Reading an antibody interface on a DUF370 domain protein

The surface this antibody covers is a mixed one. Much of it is helical, with lysines, arginine, glutamates and aspartate standing beside leucine, isoleucine and phenylalanine. Next to the helices lie strand and loop residues that add more greasy side chains and a tyrosine. A binder here has to satisfy charge and bury hydrophobic surface at the same time.

The target is a DUF370 domain-containing protein from Bacillaceae. The binder is an antibody variable fragment, with a heavy chain (HC) and a light chain (LC). Every structure and every outcome below is a computed prediction, not a laboratory measurement, and whether any of these designs really binds is unknown. Residues are numbered sequentially along each chain as shown, not by an antibody numbering scheme. Each candidate is compared with the baseline, meaning the best design so far.

Target sequence: MYLHIGEDILVKTDEVIAILDKQILQSSFIMREFLDRKKEMTVNLAKGSIKSIVVTNKHIYYSPLASVTLKKRSQQKTILINGS
Starting antibody, HC then LC: VH: QVQLVQSGAEVKKPGASVKVSCKASGYDISHHELSWVRQAPGQGIEWMGWILPKFDVANYAQKVQGRVTMTTDRSTSTAYMDLRSLRSDDTAVYYCARLNNHGSFYYDDDDDEAVWGQGTTVTVSS VL: DVVMTQSPLSLPVTLGQPASISCRSSQSLLLSSGNNNLNWFQQRPGQSPRRLIYKASNRDSGVPDRFSGSGSGTDFTLKISRVEAEDVGFYYCMQDLQPPYTFGGGTKVEIK

Predicted structure:
């Protein structure tokens, strides 16, 4: 199963560790330190404002899509399998 | 060369608002955390908050929470600090500053240059 | 909030002599990475502050080597090995471990 996270990028739903709202950065210094240490793993998908952060085991994605939207998509069993 | 250039001095009455601008050059304003601080006459330095422009997320010091808004306009490379409901104890020199590079964590950019604007004097008098 | 306490508040010095400024934080600024989130700023009369030292001991670009920072955890020191006339002004420590970023009360260095 795949989750669309912006810029036509798909991630496997079972590889997603967390979907975070941008507002976490306002109050969570621990999260800011984590993201800073993982800077080499980051992929910025937003041309404008970043609205959410998608953490996987291999990459951290800065997504232009709202965290609520992504969380709803990941909780819905959306199957992206070709005609089988 | 990173540079921050601020708008000119302001004289305001209590209850008014002030909006100080801070134009960045030599870097993309959206790449770094930008802080606002102030210094009352003959006093030390007080941190007011920061903005992470790419996220449009801010953290405001409790003392000014509810009265301050920090924003950026990437198209003009300008940050703004809007302080409302002014009081006489808001009289200070206001600075925009890059104090560290914590706000660059989403780019592959190790620029750790600290830079302060020239300051903007705001006088609040009845 | 992390409270930063500087001493002395006023430091009259003779030109060419050393100066030492102490900064104490209410909690450790040392991260598990080994970095101390402590900065020193200089503010010359009528000017904006500038950073001298970051991460407790690293001199910023263009800062003379007569300035050095030391310390770890909660106790930090800024030293000027030989004070020059241009060193007159206020010196502030600042923690950037966590918001709100907090400054020490400042130390006025002046020539006696």
């Amino acid at each position: 199963m795949y989750l669309h996270i912006g810029e036509d990028i798909l991630v496997k739903t079972d590889e997603v560790i967390a979907i975070l709202d941008k507002q976490i950065l306002q109050s969570s210094f621990i999260m800011r330190e984590f993201l800073d240490r993982k800077k080499e793993m980051t992929v910025n998908l937003a041309k404008g404002s970043i609205k959410s952060i998608v953490v996987t085991n291999k990459h951290i994605y800065y997504s232009p899509l709202a965290s609520v939207t992504l969380k709803k998509r990941s909780q819905q069993k959306t199957i992206l399998i070709n005609g089988s | 060369q990173v540079q921050l250039v601020q708008s000119g001095a302001e004289v305001k009455k209590p209850g008014a608002s002030v909006k100080v601008s801070c134009k960045a050059s030599g870097y993309d304003i959206s790449h770094h955390e930008l802080s606002w601080v102030r210094q009352a006459p003959g006093q030390g330095i007080e941190w007011m908050g920061w903005i992470l422009p790419k996220f449009d997320v801010a953290n405001y010091a409790q003392k000014v929470q509810g009265r301050v808004t920090m924003t950026t306009d990437r198209s003009t490379s300008t940050a703004y600090m809007d302080l409302r409901s002014l009081r006489s104890d808001d009289t200070a020199v206001y600075y925009c500053a890059r104090l560290n590079n914590h706000g660059s964590f989403y780019y592959d950019d190790d620029d750790d240059e600290a830079v302060w604007g020239q300051g903007t004097t705001v006088t609040v008098s009845s | 909030d992390v409270v930063m306490t500087q001493s002395p508040l006023s430091l009259p010095v003779t030109l060419g002599q050393p100066a030492s400024i102490s900064c104490r934080s209410s909690q450790s600024l040392l991260l598990s990475s080994g970095n101390n989130n402590l900065n020193w700023f200089q503010q010359r009369p009528g000017q904006s502050p500038r950073r001298l030292i970051y991460k407790a001991s690293n001199r910023d670009s263009g800062v003379p080597d007569r300035f050095s920072g030391s310390g770890s955890g909660t106790d930090f020191t800024l030293k000027i090995s030989r004070v020059e006339a241009e060193d007159v002004g206020f010196y502030y420590c600042m923690q950037d471990l966590q918001p709100p970023y907090t400054f020490g009360g400042g130390t006025k260095v002046e020539i006696k």

The starting antibody was the first baseline. Its predicted placement on the target was too uncertain for any individual contact to be trusted.

The first candidate carried four substitutions: K to P at position 54 and F to Y at position 55 in the second HC loop, Y to F at position 106 in the third HC loop, and L to V at position 97 in the third LC loop. It was predicted to bind more weakly than the baseline, which stayed in place. Neither design had a dependable placement, so the contacts cannot explain the result. The changes altered backbone stiffness, polarity and size together, and none can be blamed alone.

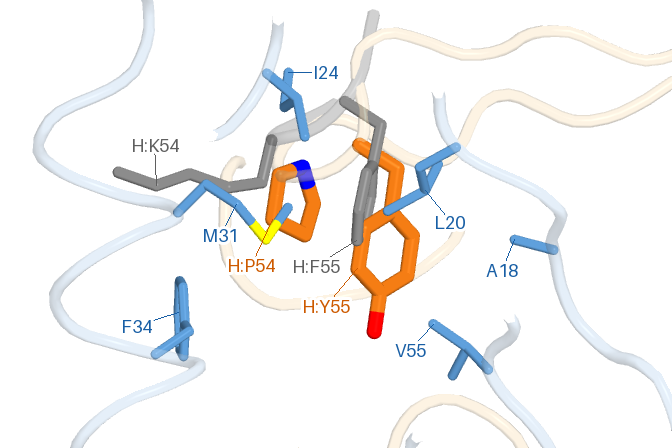
HC K to P at position 54 and F to Y at position 55, with the old binder laid onto the new pose; the old side chains are gray, the new ones orange, and the target's residues, including L20, I24, M31 and F34, blue. These views use one predicted model apiece and draw its polar contacts as dashes; the text follows the consensus of the predictions, so the two can differ.

The next candidate combined F to W at HC position 55 with three substitutions in the third HC loop: G to L at position 103, Y to I at position 107 and D to G at position 110. It came out behind in the prediction, and the baseline was kept. Again the placement was too uncertain to say what any of these residues touched. Tryptophan keeps an aromatic ring at position 55 but is bulkier than phenylalanine, and its effect cannot be separated from the other three.

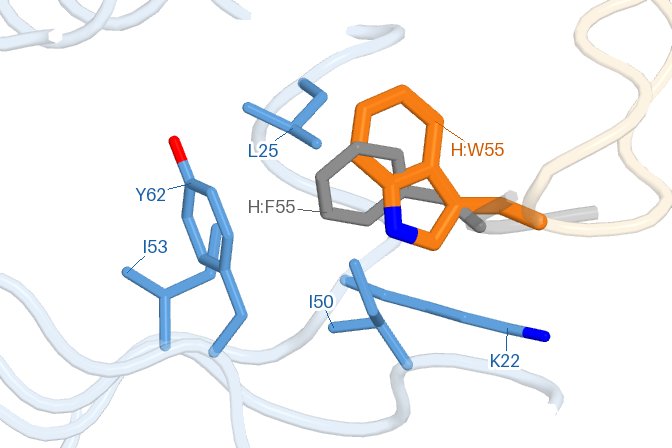
HC F to W at position 55, shown with target residues K22, L25, I50, I53 and Y62.

Another candidate joined F to M at HC position 55 and F to S at HC position 105 with Q to W at position 98 and Y to F at position 101 in the third LC loop. Predicted affinity decreased, so the baseline did not change. Two HC phenylalanines had been lost, one to a flexible greasy chain and one to a small polar group, while the LC gained a large ring. With no reliable contacts before or after, the cause stays open.

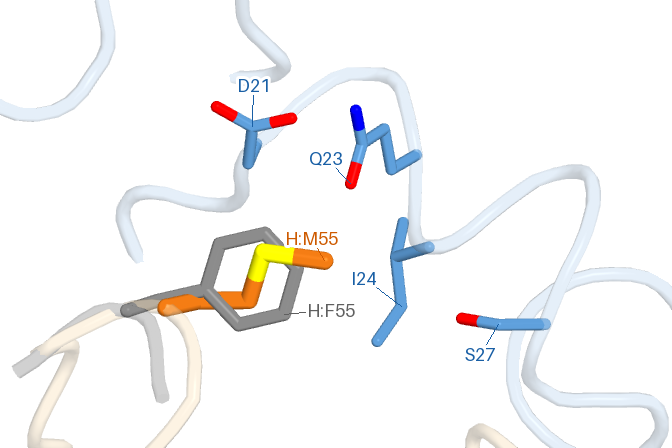
HC F to M at position 55, with the old binder laid onto the new pose, near target residues D21, Q23, I24 and S27.

Then came E to W at position 33 in the first HC loop, H to Q at HC position 102, F to Y at HC position 105 and Q to M at LC position 98. This candidate was predicted to bind worse than the baseline, which was retained. The set removed a negative charge at HC position 33 and added a hydroxyl to the ring at HC position 105. The modelled contacts were too unsettled to show which change mattered.

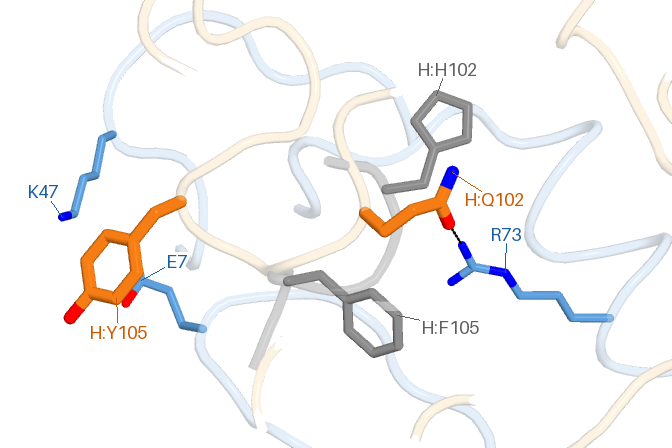
HC H to Q at position 102 and F to Y at position 105, with the old binder laid onto the new pose, near target residues E7, K47 and R73.

The following candidate had a single substitution, F to K at HC position 105. It was predicted to be damaging, and the baseline stood. No contact could be read with confidence on either side of the change. Since lysine replaces an aromatic ring with a positive charge, and this target surface already holds several lysines and an arginine, charge repulsion is a possible reason, though an unproven one.

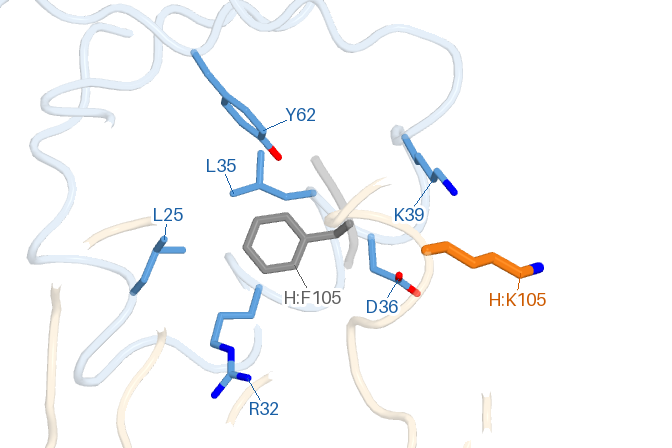
HC F to K at position 105, shown with target residues L25, R32, L35, D36, K39 and Y62.

A second single substitution, F to I at HC position 55, was tried on the same baseline. The candidate came out behind in the prediction and was not carried forward. Isoleucine is still hydrophobic, so greasiness alone may not be enough here; the missing aromatic ring could matter. The uncertain placement offers no contact to test that idea.

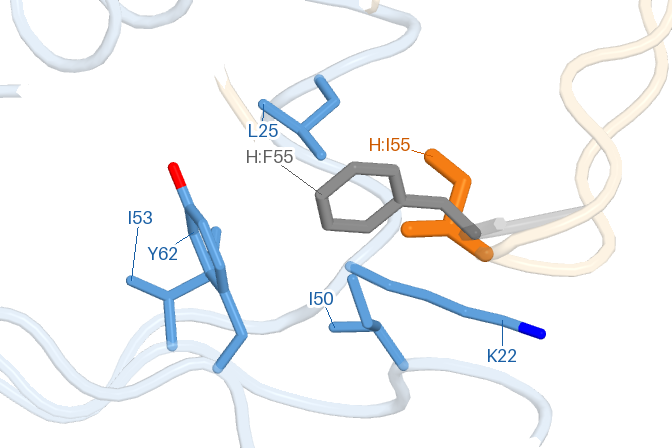
HC F to I at position 55, shown with target residues K22, L25, I50, I53 and Y62.

K to M at HC position 54 was next, on its own. This candidate was predicted to bind more tightly than the starting antibody and became the new baseline. The lysine had shown no dependable contact. In the new model, M54 lay against target I50, and the two residues also shared a backbone-to-backbone hydrogen bond. A plausible reason is that an uncharged, hydrophobic side chain suits an isoleucine neighbor better than a charged one does.

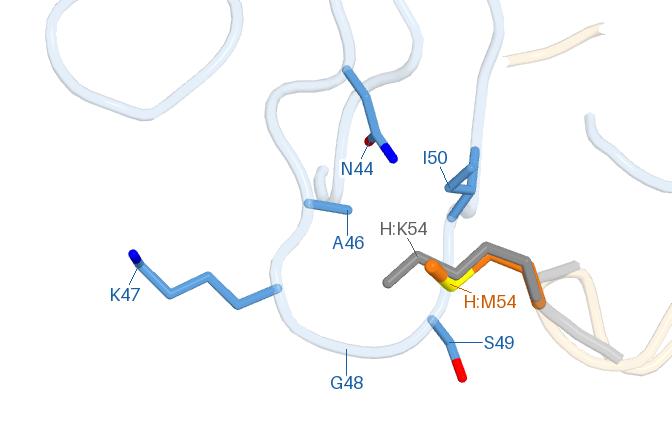
HC K to M at position 54, shown with target residues N44, A46, K47, G48, S49 and I50.

On that baseline, a candidate combined A to T at HC position 58, Y to S at HC position 106, Y to P at HC position 107 and N to Y at position 37 in the first LC loop. Predicted affinity increased by a large margin, and all four substitutions were carried forward.

Position 58 kept its backbone hydrogen bond to target Q26. At HC position 106, the tyrosine had rested against target Y62, whereas the serine made only slight contact with target K39. P107 settled against target E40, where the tyrosine before it had only grazed K39. The clearest addition was LC Y37, which lay against target F29 and E33 and hydrogen bonded to E33; the asparagine had made no lasting contact. LC S33 gained a hydrogen bond to the same glutamate. Some HC packing disappeared, including W50 against target R32 and F105 against target L35 and Y62. The new aromatic LC contact may have helped, but the four changes were never separated.

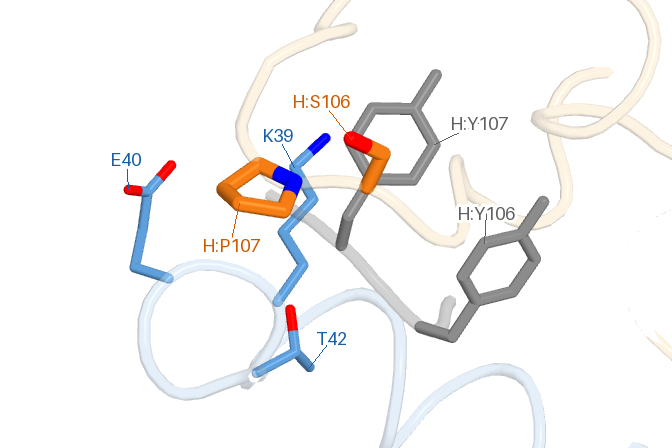
HC Y to S at position 106 and Y to P at position 107, with the old binder laid onto the new pose, near target residues K39, E40 and T42.

S to A at LC position 33 tested one of those contacts directly. The substitution was predicted to be tolerated, with affinity essentially unchanged, and the baseline kept its serine. The serine's hydrogen bond to target E33 was gone, leaving alanine in light contact with target E33 and R37. The simplest inference is that this hydrogen bond contributed little to the prediction.

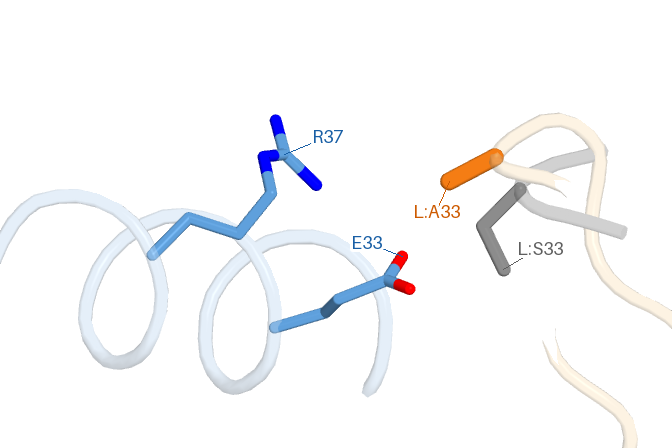
LC S to A at position 33, shown with target residues E33 and R37.

P to D at LC position 99 was also tried alone. It was predicted to be advantageous and joined the baseline. The proline had no lasting contact with the target, while D99 formed a salt bridge with target R32, a natural pairing of opposite charges and the likely reason for the gain.

The surroundings shifted too. HC W50 returned to target R32, F105 to target L35, and S104 lay against target K39. In exchange, the antibody's own HC E33 lost its salt bridge with target R32, HC L52 lost its contact with that arginine, and LC S33 lost its hydrogen bond to target E33.

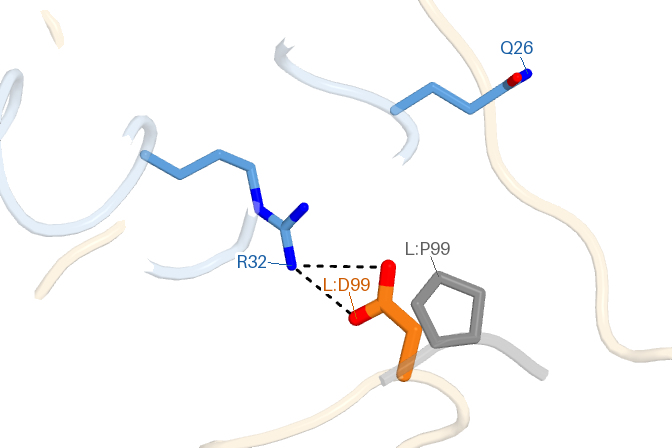
LC P to D at position 99, shown with target residues Q26 and R32.

Four HC substitutions followed together: F to E at position 55, H to R at position 102, S to N at position 104 and P to Y at position 107. The candidate was predicted to bind much more weakly, and the baseline was kept. F55 had been nestled among target K22, L25, I50, I53 and Y62, with a backbone hydrogen bond to K22; E55 instead hydrogen bonded to target S28. R102 moved to target E33 from the histidine's place beside F29 and D36. N104 kept the backbone hydrogen bond to D36 but lost contact with K39, and Y107 held no steady contact.

The whole antibody also sat differently on the target. A charged glutamate is a poor match for a largely hydrophobic pocket, which may have contributed, but the shared change prevents a firm assignment.

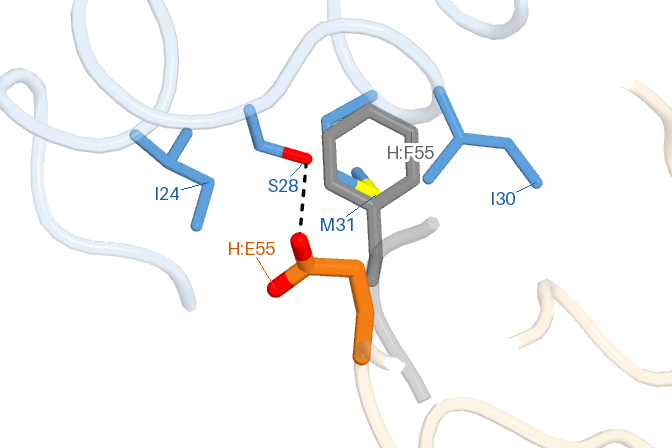
HC F to E at position 55, with the old binder laid onto the new pose, near target residues I24, S28, I30 and M31.

The next candidate combined L to I at HC position 52, N to T at HC position 101, S to G at HC position 104 and L to F at LC position 31. It came out ahead in the prediction and became the baseline. I52 kept the leucine's contact with target L25, and T101, like the asparagine before it, only brushed target D36. G104 preserved the backbone hydrogen bond to D36 while giving up the serine's contact with K39.

LC F31 reached target F29 and I30 as well as E33, which the leucine had already touched. HC E33 regained its salt bridge with target R32, and the backbone of HC D109 hydrogen bonded to target K39, while F105 lost contact with R32. The wider aromatic contact at LC position 31 is a plausible contributor, not an isolated cause.

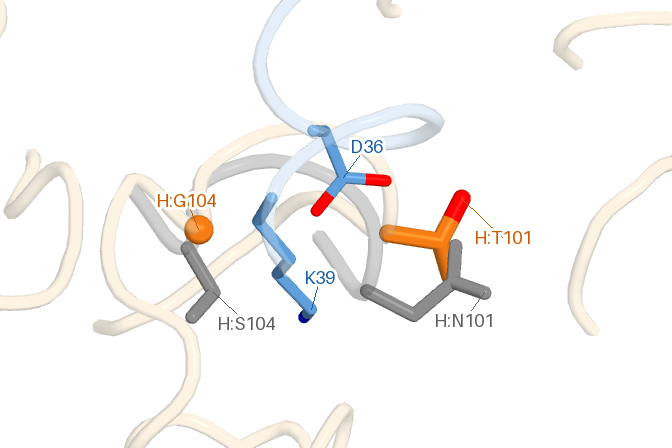
HC N to T at position 101 and S to G at position 104, shown with target residues D36 and K39.

F to L at HC position 105 came next, as a lone substitution. It was predicted to be strongly damaging, so the phenylalanine stayed. The listed contacts do not explain the size of that drop: the leucine still lay against target L35 and kept the backbone hydrogen bond to target Y62, and LC Y37 even gained a hydrogen bond to target E33. The loss of the aromatic ring is a possible reason that the contact list does not capture.

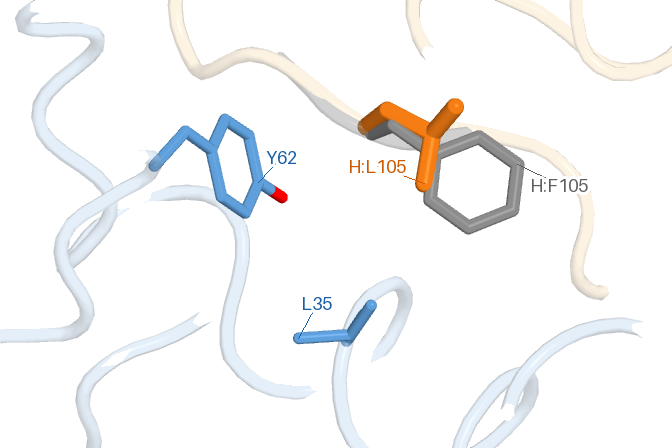
HC F to L at position 105, shown with target residues L35 and Y62.

At HC position 50, W to D was tested alone. Predicted affinity decreased sharply, and the baseline held. W50 had covered target Q26 and R32. D50 formed a salt bridge with R32, I52 came into contact with that arginine, and the side chain of N59 hydrogen bonded to the backbone of Q26. Those gains apparently did not compensate for losing a large aromatic surface.

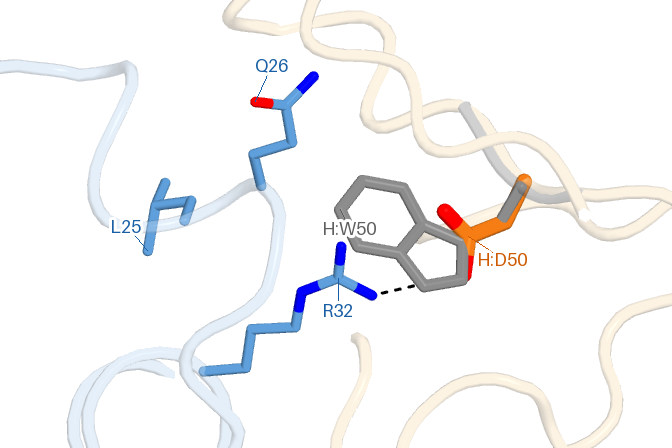
HC W to D at position 50, shown with target residues L25, Q26 and R32.

M to N at HC position 54 then revisited an earlier site. The candidate was predicted to bind worse than the baseline, which kept its methionine. M54 had touched target I50 and Y62. N54 stayed against I50 and formed a backbone-to-backbone hydrogen bond with it, but contact with Y62 was lost. LC Y37 gained a hydrogen bond to target E33. The likely reason is that a shorter, polar side chain offers less hydrophobic contact.

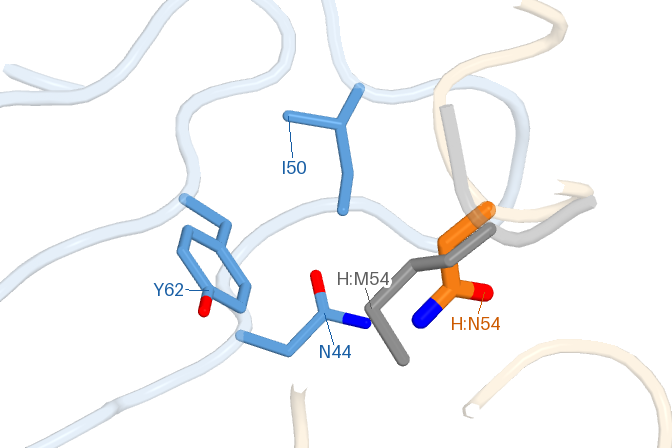
HC M to N at position 54, shown with target residues N44, I50 and Y62.

A further candidate brought together D to F at HC position 56, T to L at HC position 101, S to R at HC position 106 and D to H at LC position 96. It was predicted to bind far more weakly, and none of the four was carried forward. F56 touched target K22 no more than the aspartate had, and L101 lost the slight contact with D36. R106 lay against target N44 and Y62, and LC H96 against F29.

These additions came with losses: LC F31 no longer met target F29 or E33, and HC N59 left Q26. Other HC contacts were gained, including W50 with L25, F105 with R32 and a backbone hydrogen bond from G103 to D36. Disturbing the F31 contact may have been costly, but no single substitution can be held responsible.

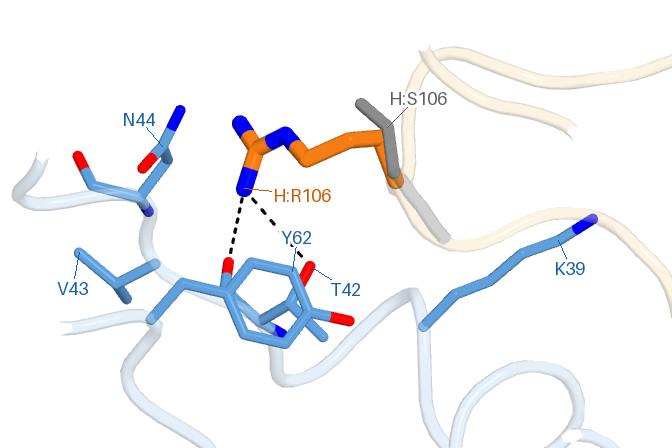
HC S to R at position 106, shown with target residues K39, T42, V43, N44 and Y62.

Finally, P to G was tried alone at HC position 107. It was predicted to be neutral, and the baseline kept its proline. P107 had rested against target K39 and E40; G107 instead made a backbone-to-backbone hydrogen bond with K39, while D109 lost its own backbone hydrogen bond to that lysine. The exchanged contacts may roughly offset one another.

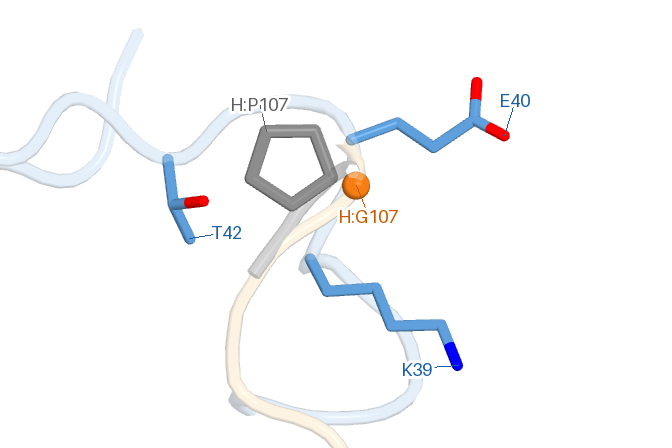
HC P to G at position 107, shown with target residues K39, E40 and T42.

The best design overall was therefore the baseline set by the candidate with I52, T101 and G104 in the HC and F31 in the LC, together with the substitutions carried forward before it. It was predicted to bind far better than the starting antibody, with a confidently modelled interface.

Final antibody, HC then LC: VH: QVQLVQSGAEVKKPGASVKVSCKASGYDISHHELSWVRQAPGQGIEWMGWIIPMFDVTNYAQKVQGRVTMTTDRSTSTAYMDLRSLRSDDTAVYYCARLNTHGGFSPDDDDDEAVWGQGTTVTVSS VL: DVVMTQSPLSLPVTLGQPASISCRSSQSLLFSSGNNYLNWFQQRPGQSPRRLIYKASNRDSGVPDRFSGSGSGTDFTLKISRVEAEDVGFYYCMQDLQDPYTFGGGTKVEIK

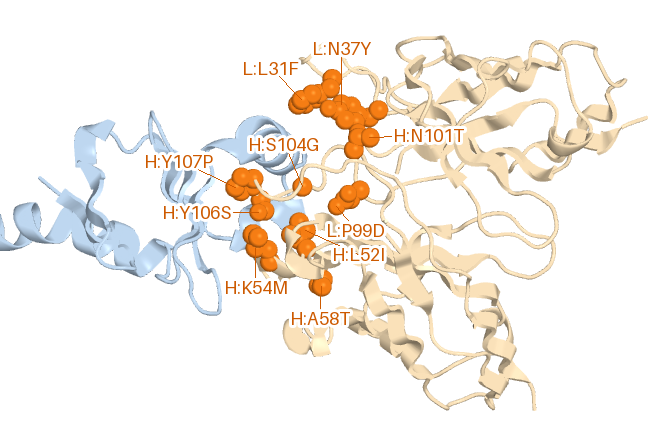
The whole final complex, with the target in pale blue, the binder in pale orange, and the side chains that differ from the start as orange spheres.

What this target wants, as far as the predictions show, is an aromatic and hydrophobic core with a few well-placed charges. HC W50 and F105 have the strongest support, since replacing either alone was predicted to be sharply damaging. Position 50 favors a broad aromatic over aspartate, even though aspartate can pair with target R32. Position 105 favors phenylalanine over leucine or lysine; serine and tyrosine appeared only in weaker mixed candidates.

HC F55 fills the pocket formed by target K22, L25, I50, I53 and Y62. Isoleucine alone was predicted to be worse there, and tyrosine, tryptophan, methionine and glutamate all came in losing combinations, so phenylalanine is the safest choice. Next to it, position 54 favors methionine, whose uncharged, flexible side chain meets I50 and Y62, over lysine or asparagine.

On the LC side, D99 is the clearest charge lesson: a negative residue facing target R32 is favored. Aromatic residues at LC positions 31 and 37 suit the area around target F29, though both arrived in groups and their separate value is unproven. Along the third HC loop, G104 and D109 offer backbone hydrogen bonds to target D36 and K39, and position 107 accepts proline or glycine.

The predictions advise against trading the central aromatics for charged or smaller side chains, and against assuming that a new salt bridge or hydrogen bond will repay lost packing. They also urge caution with arginine at HC position 106 and histidine at LC position 96, which were tested only together in a much weaker candidate. A hydrogen bond can be dispensable, as LC position 33 showed, and a familiar contact list can hide a large predicted loss, as HC position 105 showed.